Mutating a minibinder against UPF0235 protein Enr17x_48820

The target is UPF0235 protein Enr17x_48820 from Planctomycetaceae, or possibly one domain of it.

Target sequence: MTTDLQLEFDGTAVLLPVRAQPKSSKNRIDGIHDGRLKVCVTQAPEKGKANKALLKVIKDGLNLRRSQIELHKGETAGLKVFRITEITPDELHQKIRDALNKSG

Starting binder: PSEEYKEVIRLFKEFAKSDIKTGKKILKEMIKTIEKMKDADEAEDLARALIRLAKKVDRKYKPAVSRLLRAASNRVSRLRAAQ

The two are predicted to dock like this:
């Protein structure tokens, strides 16, 4: 279950903790480790490129609209928080579960 | 909808009009009522309704709204785990 994921809240928004892994062989949502969603991107950790790629991988992998998601914290860090709106926590858990099942 | 669902919606509307001291009392009551809910789908529907209603709430109540949504999230999780 995705209950190991340490979600937090900012009013109605859900705060999704992410561990970024740049310079990977594939873009993918890779699992849950230590309370964080592990997300792999092929881009180098250079300013902004990895962050842009991370947002796109998460948005696409979780079937979110671009308007629903933004980088909240961790601009230059490997540990990041994304702010997601217009979603219940249970819906977010379901979307993450679906994404992880597709990855195998 | 259940009595719990209706009561939380009613209390939230009072909460949104209240001062901080009264609002704290109402928040505690809403959380207690959420913890009594017995249908996971209904608790999820409540969370969705609260998100819509909370968009109109003064930003000073943001921490309280966060606590309320955490309570709803926890309740849904517990009910689904019991199935």
């Amino acid at each position: 279950m995705t209950t190991d994921l340490q979600l937090e809240f900012d009013g109605t928004a859900v705060l999704l903790p992410v561990r970024a892994q740049p310079k990977s062989s594939k873009n993918r949502i890779d699992g849950i480790h230590d309370g964080r969603l592990k997300v792999c991107v092929t881009q180098a950790p250079e300013k902004g490129k990895a962050n842009k790629a991370l947002l796109k991988v998460i948005k696409d992998g979780l079937n979110l609209r671009r308007s629903q998601i933004e980088l909240h914290k961790g601009e230059t860090a490997g540990l990041k928080v994304f702010r997601i709106t217009e979603i219940t926590p249970d819906e977010l858990h379901q979307k993450i579960r679906d994404a992880l099942n597709k990855s195998g | 909808p259940s009595e719990e669902y209706k009561e939380v919606i009613r209390l939230f509307k009072e909460f949104a009009k209240s001062d901080i001291k009264t609002g704290k009392k109402i928040l505690k009551e809403m959380i207690k009522t959420i913890e009594k809910m017995k249908d996971a789908d209904e608790a999820e529907d409540l969370a969705r309704a609260l998100i819509r209603l909370a968009k109109k709430v003064d930003r000073k109540y943001k921490p309280a709204v966060s606590r309320l949504l955490r309570a709803a999230s926890n309740r849904v999780s517990r009910l689904r785990a019991a199935q």

All structures here, and all verdicts on whether binding rises, falls or holds, are computed rather than measured.

What do p.Lys55Arg and p.Leu69Ile do to the starting binder? Lys55, in its helix 3, forms a salt bridge with target Glu86, and Leu69, in helix 4, rests against target Thr12. The predicted effect is strongly negative, and no reliable bound structure emerges. Charge and hydrophobicity are preserved, so side-chain shape may matter at one or both sites. The starting binder remains the working design.

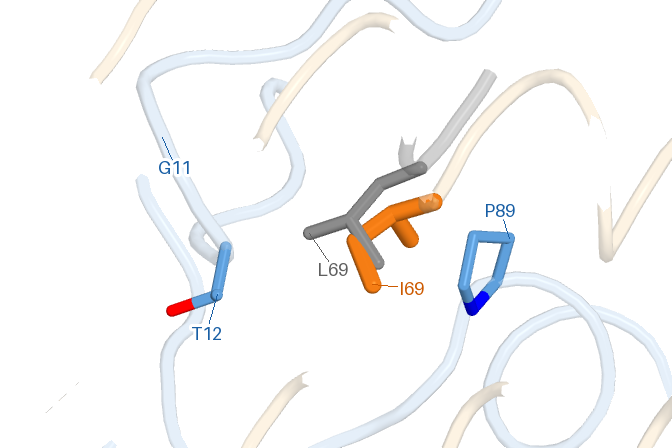
The p.Leu69Ile site near target Gly11, Thr12 and Pro89, with the old side chain gray, the new one orange and target residues blue. The close-ups each come from a single predicted structure, whose polar contacts are dashed; a bond that most other predictions lack is treated as absent in the text.

How does p.Ser66Tyr fare? Binder Ser66, in helix 4, touches target Phe9 and hydrogen-bonds to the backbone of Gly11. The predicted effect is large and negative, leaving the binder's placement uncertain. A tyrosine ring is probably too bulky for a spot so near the target's backbone.

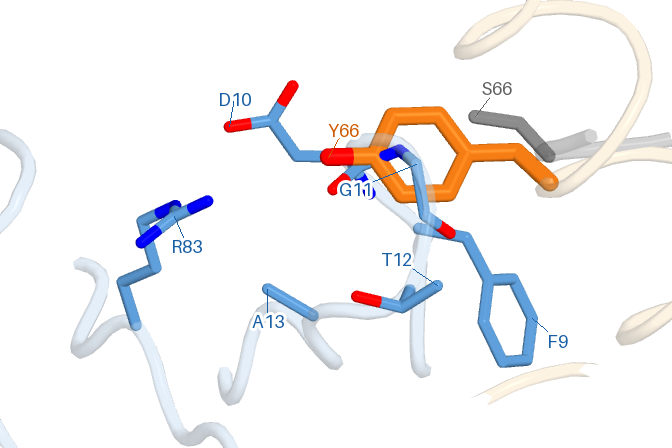
The p.Ser66Tyr variant, overlaid on the working design's pose, beside target Phe9, Gly11 and Thr12.

What comes of combining p.Ala47Met, p.Ile51Val and p.Val65Arg? In the binder's helix 3, Ala47 grazes target Thr88 and Ile51 lies against Thr12 and Thr88, while Val65 in helix 4 meets target Gly11. Together they have a strongly negative predicted effect, with no dependable complex. Methionine and arginine may crowd the interface, or valine may leave a gap.

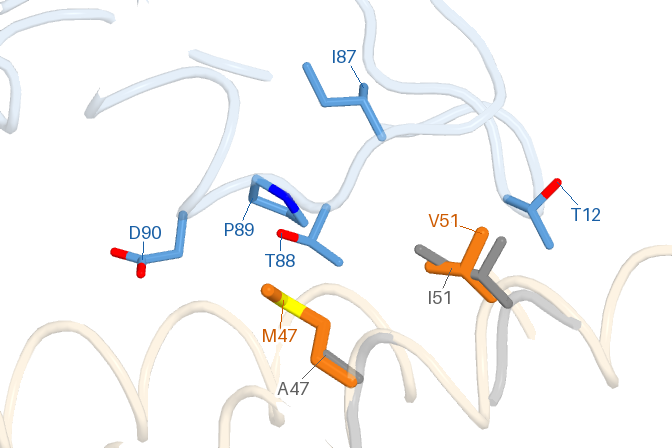
The p.Ile51Val and p.Ala47Met sites, overlaid on the working design's pose, near target Thr12 and Thr88.

What happens with p.Ile20Leu and p.Ser73Ala? Binder Ile20, in helix 2, has no lasting contact with the target, and Ser73, in helix 4, sits against target Pro89. The predicted effect is negative, and the bound arrangement is doubtful. The contacts do not explain why such modest mutations should cost anything.

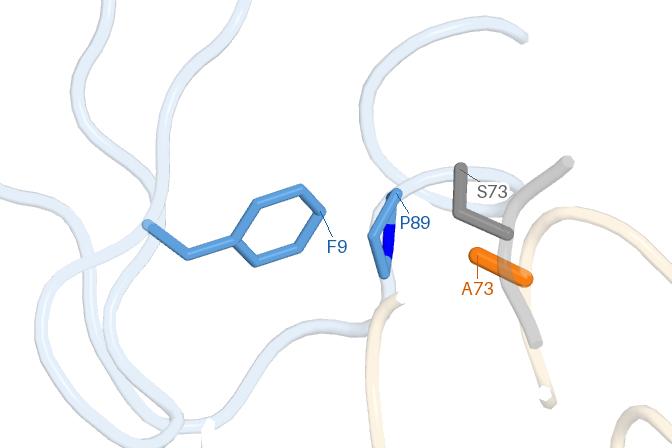
The p.Ser73Ala site with target Phe9 and Pro89.

What about p.Ser66Ala? It removes the hydroxyl from the binder serine that touches target Phe9 and bonds to the Gly11 backbone. Again the predicted effect is strongly negative, without a trustworthy complex. Since both a small and a large replacement fare badly, the position probably needs serine's compact size and its hydrogen bond together.

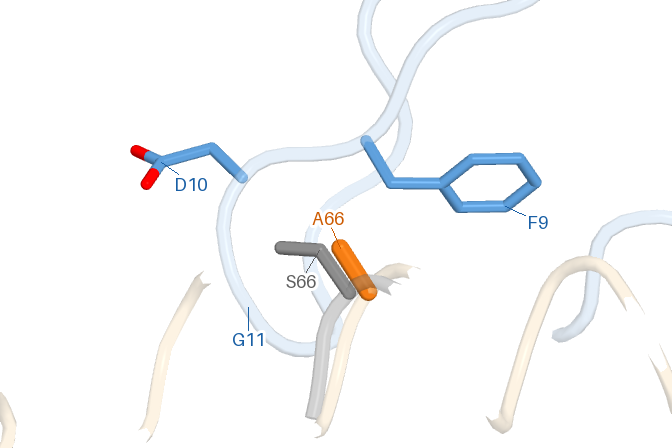
The p.Ser66Ala site with target Phe9, Asp10 and Gly11.

How does the binder respond to p.Arg70Asn? Its Arg70, in helix 4, forms a salt bridge with target Glu8 and leans on Phe9. A large negative effect is predicted, and the binder finds no convincing position. Asparagine may be too short to replace those contacts with one of its own on this target strand.

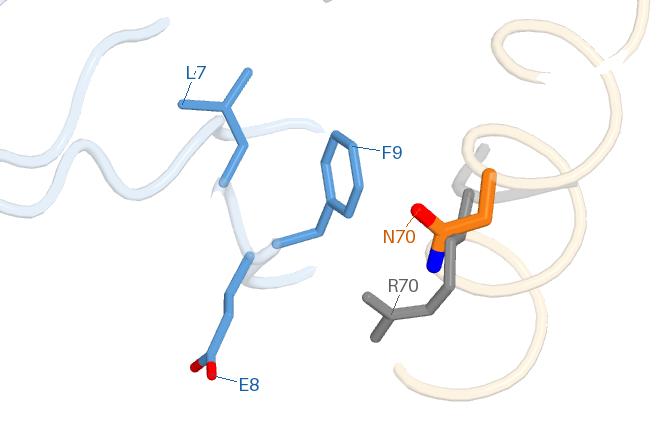
The p.Arg70Asn site with target Leu7, Glu8 and Phe9.

What follows from p.Lys55Tyr, p.Val65Thr and p.Arg80His? Binder Lys55 and Arg80, the latter in helix 4, form salt bridges with target Glu86 and Asp90 respectively, and Val65 touches target Gly11. The predicted effect is heavily negative, with no credible docking. Giving up positive charges that face an acidic surface is a plausible cause, though the more polar threonine could contribute.

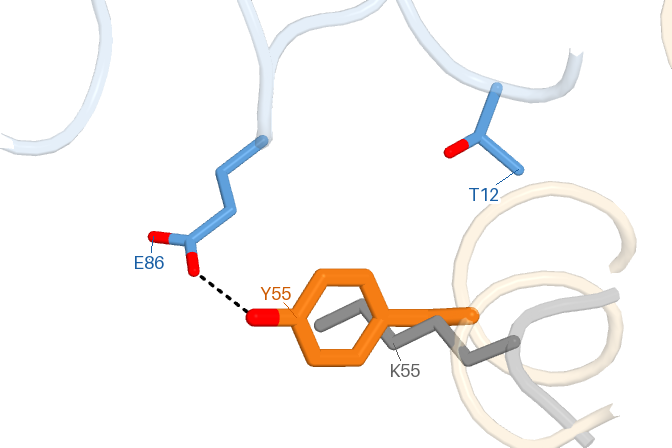
The p.Lys55Tyr site with target Thr12 and Glu86.

What do p.Val65Ile and p.Arg70Gln bring? Binder Val65 rests on target Gly11, while Arg70 pairs with Glu8 and touches Phe9. The predicted effect is strongly positive, and this becomes the working design. Ile65 keeps the Gly11 contact, and Gln70 trades the salt bridge for a hydrogen bond to the Phe9 backbone. Binder Ile51 leaves target Thr12 and Thr88 for Phe9, which binder Leu69 now also touches.

Glutamine, one carbon longer than asparagine, may reach a backbone that asparagine cannot, and the hydrophobic side chains gathered around target Phe9 probably help shield its ring from water. Neither mutation can be credited alone.

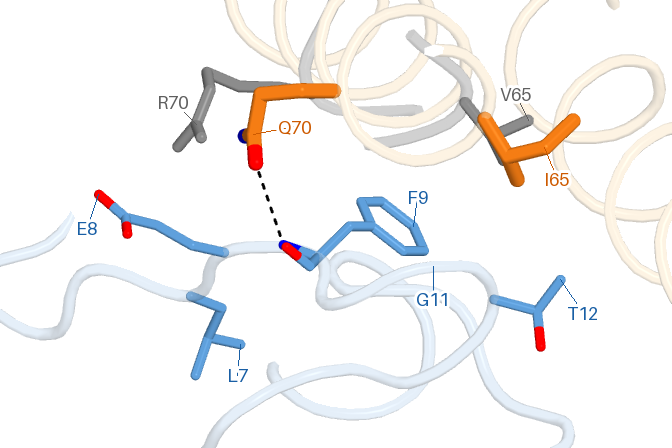
The p.Arg70Gln and p.Val65Ile sites with target Glu8, Phe9 and Gly11.

Where do p.Ile51Val, p.Ala54Tyr and p.Arg80Lys lead? Binder Ile51 now touches target Phe9, Ala54 in helix 3 brushes Thr12, and Arg80 pairs with Asp90. This trial's predicted effect is strongly negative, and the complex cannot be placed with confidence. Valine may fall short of Phe9, although the added ring or the shorter lysine could also be responsible.

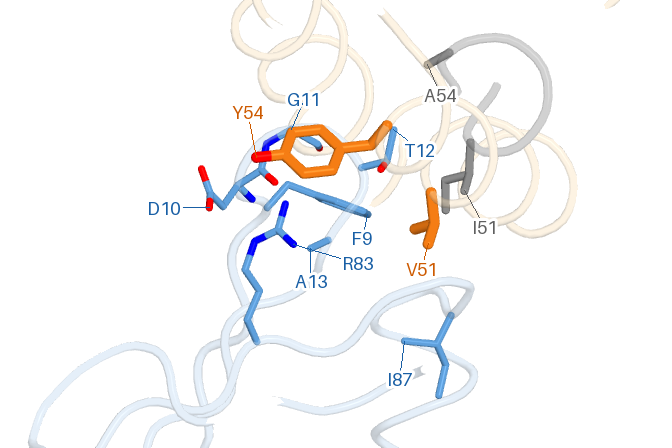
The p.Ile51Val and p.Ala54Tyr sites, overlaid on the working design's pose, near target Phe9 and Thr12.

How do p.Arg48Tyr and p.Leu69Asn turn out? Binder Arg48, in helix 3, lies against target Glu91 and forms a salt bridge with it, while Leu69 covers target Phe9 and Thr12. The prediction is a large negative effect, with no reliable binding mode. Losing a charge pair, putting a polar amide against an aromatic ring, or both could account for it.

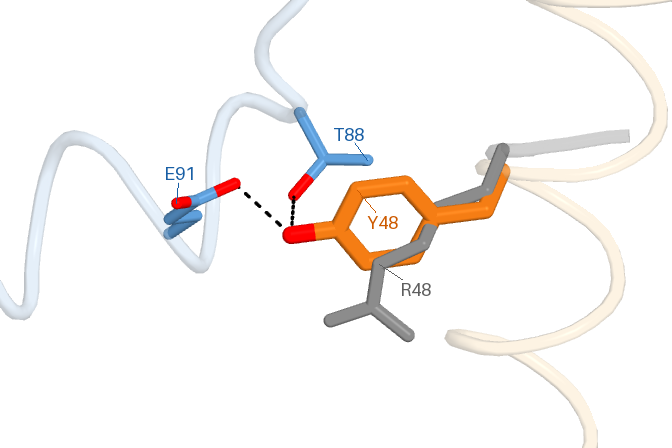
The p.Arg48Tyr site with target Thr88 and Glu91.

What results from p.Arg48Lys with p.Lys55Glu? The original binder residues form salt bridges with target Glu91 and Glu86 respectively. The predicted effect is sharply negative. Lys48 keeps its bridge and touches target Thr88, but Glu55 loses its partner and only skims Thr12. Binder Ile51 moves from Phe9 to Thr12, Ser73 reaches Phe9, Gln70 loses its backbone bond, and Glu44 no longer rests against Thr88. The charge reversal near target Glu86 is the likelier cause, though it is not tested alone.

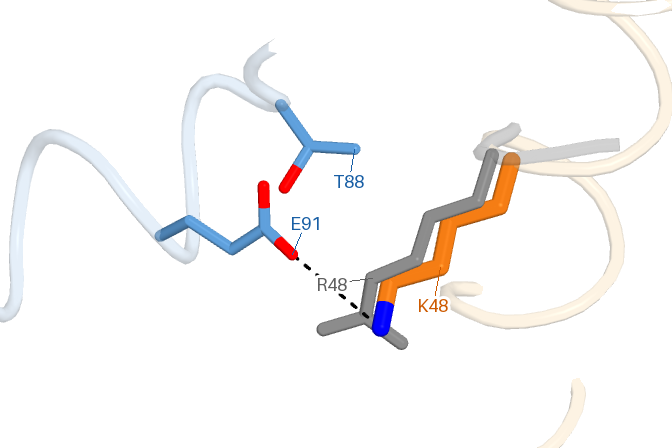
The p.Arg48Lys site with target Thr88 and Glu91.

What is the effect of p.Ile51Lys, p.Ile65Thr and p.Leu69Gln? Binder Ile51 touches target Phe9, Ile65 touches Gly11, and Leu69 touches Phe9 and Thr12. It is predicted to be strongly negative, and no dependable complex forms. All three replacements are charged or polar, which probably dismantles the hydrophobic patch facing this part of the target.

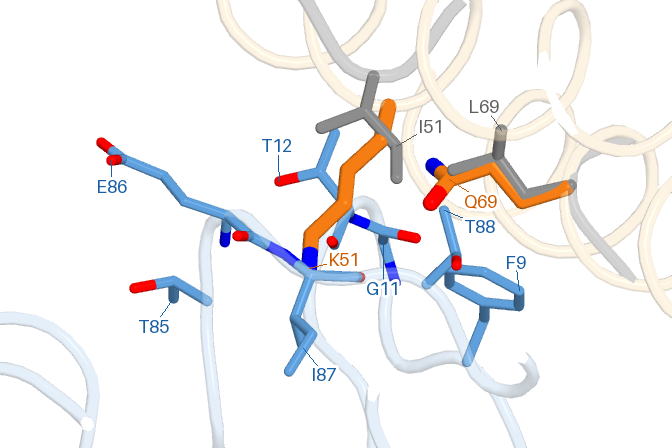
The p.Ile51Lys and p.Leu69Gln sites, overlaid on the working design's pose, near target Phe9, Gly11 and Thr12.

What does p.Ala54Gly change? Binder Ala54 makes only glancing contact with target Thr12. The predicted effect is positive, and the mutation joins the working design. Gly54 is still marginal to the interface, but binder Ile51 regains target Thr88, Lys55 settles against Thr12, and Arg80 adds close contact with Asp90. Glycine usually destabilizes a helix, yet removing the methyl group here may let neighboring residues seat better.

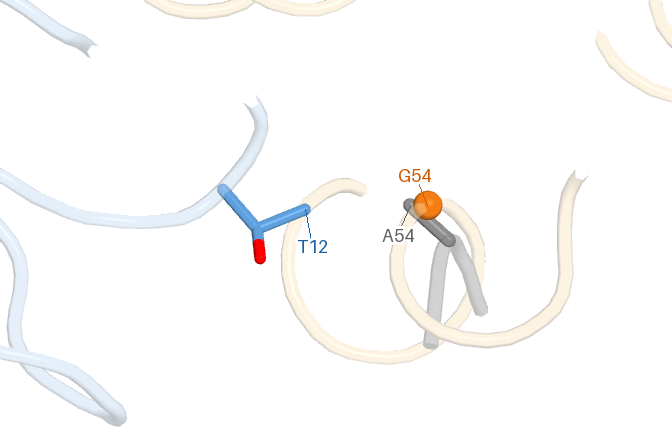
The p.Ala54Gly site with target Thr12.

How do p.Arg48Glu, p.Lys62Arg and p.Ile65Met perform? Binder Arg48 pairs with target Glu91, and Ile65 touches Gly11. Lys62, in helix 4, lies against target Asp10 and Gly11 and forms a salt bridge with Asp10, close to the like-charged Arg83. Their predicted effect is strongly negative, leaving the docking unresolved. Repulsion between the new Glu48 and target Glu91 is a plausible reason, but the other mutations may share the blame.

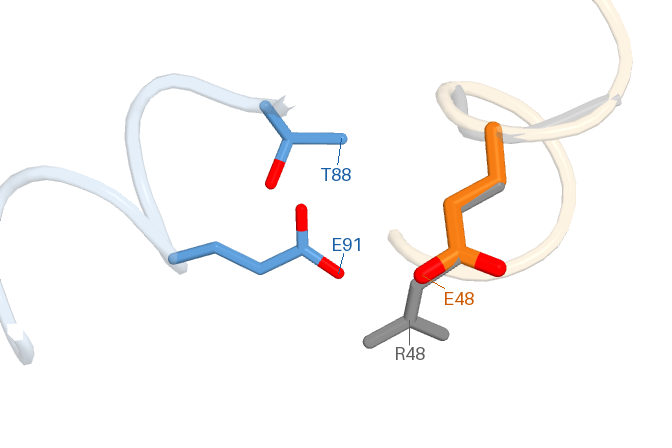
The p.Arg48Glu site, overlaid on the working design's pose, with target Thr88 and Glu91.

What about p.Ile20Leu, p.Glu44Asn and p.Pro63Lys together? Binder Ile20 and Pro63, the latter in helix 4, make no persistent target contact. Glu44, in helix 3, hydrogen-bonds to target Thr88 and touches Thr88 and Asp90, with its charge near the acidic Asp90 and Glu91. A positive effect is predicted, and all three enter the working design. Asn44 keeps those contacts and adds a hydrogen bond to target Glu91, while binder Ile65 loses touch with Gly11.

A neutral amide probably relieves the repulsion while still bonding. Leu20 and Lys63 also stay off the target but could affect the binder's fold, so the gain belongs to the set.

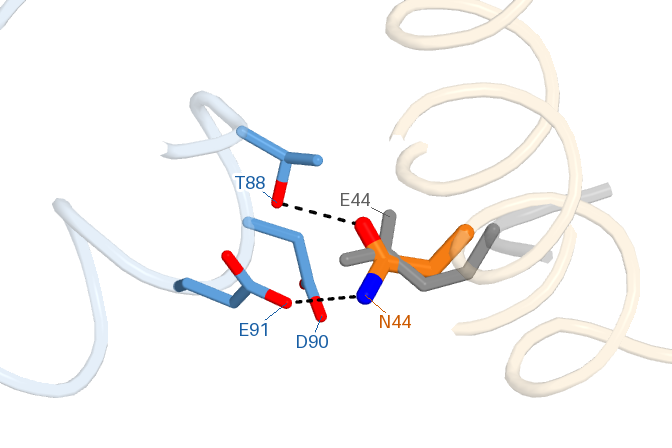
The p.Glu44Asn site with target Thr88, Asp90 and Glu91.

How does p.Ser73Gly compare? Binder Ser73 rests against target Pro89. The predicted effect is about neutral, and the working design keeps serine. Gly73 makes no lasting contact and binder Asn44 loses its bond to Glu91, but Ile65 returns to target Gly11 and Gln70 bonds to the Leu7 backbone. These shifts may offset one another. The serine hydroxyl seems dispensable, which leaves the earlier trial with Ala73 unexplained.

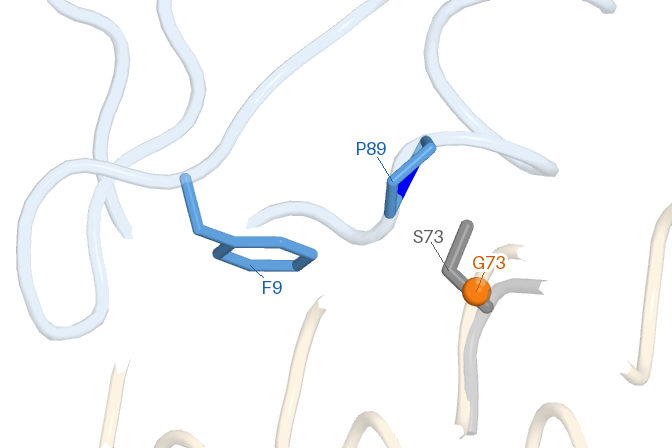
The p.Ser73Gly site with target Phe9 and Pro89.

What do p.Ala47Ser and p.Gly54Phe do? Binder Ala47 and Gly54 only brush target Thr88 and Thr12 respectively. The predicted effect is negative, so neither is kept. Both new residues remain in light contact with the same partners, and binder Gln70 gains contact with Phe9. These contacts do not explain the decline, though a ring at position 54 may undo the closer seating that glycine seems to allow.

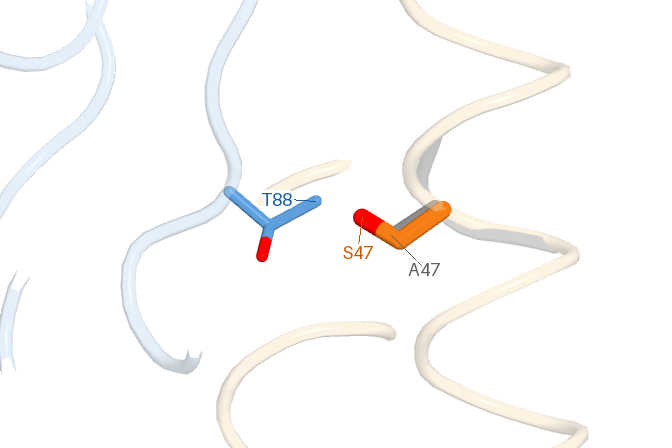
The p.Ala47Ser site with target Thr88.

The best design overall carries p.Ile20Leu, p.Glu44Asn, p.Ala54Gly, p.Pro63Lys, p.Val65Ile and p.Arg70Gln. Its predicted binding is far better than the starting binder's, and its interface is modelled with confidence.

Final binder: PSEEYKEVIRLFKEFAKSDLKTGKKILKEMIKTIEKMKDADEANDLARALIRLGKKVDRKYKKAISRLLQAASNRVSRLRAAQ

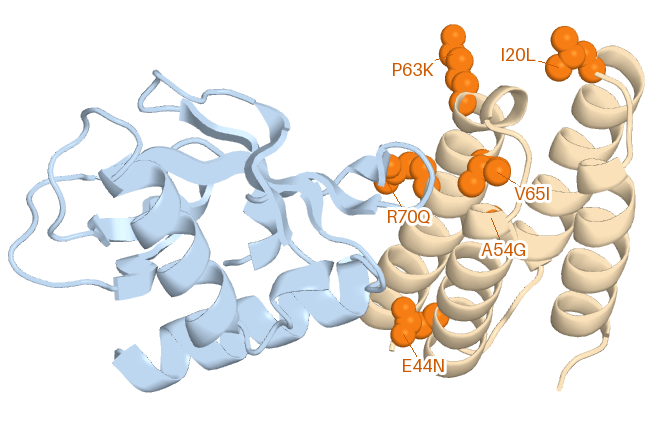
The whole final complex, with the target pale blue, the binder pale orange and the side chains that differ from the start as orange spheres.

So what does this target want from a binder? Around target Phe9, Gly11 and Thr12, the predictions favor hydrophobic Ile51 and Leu69 on the binder, with Ser66 and Gln70 hydrogen-bonding to the target's backbone. Ile65 accompanies Gln70, though its own contact comes and goes. Around the target's acidic residues, they favor positive binder side chains: Lys62 for Asp10, Lys55 for Glu86, Arg80 for Asp90 and Arg48 for Glu91. They also favor a neutral amide at binder position 44 and glycine at 54, while 73 accepts serine or glycine.

The predictions disfavor alanine or tyrosine at binder position 66 and asparagine at 70, each tested alone. On the weaker evidence of combined mutations, they also weigh against acids at 48 or 55, polar or reshaped side chains at 51 and 69, and aromatic rings at 54.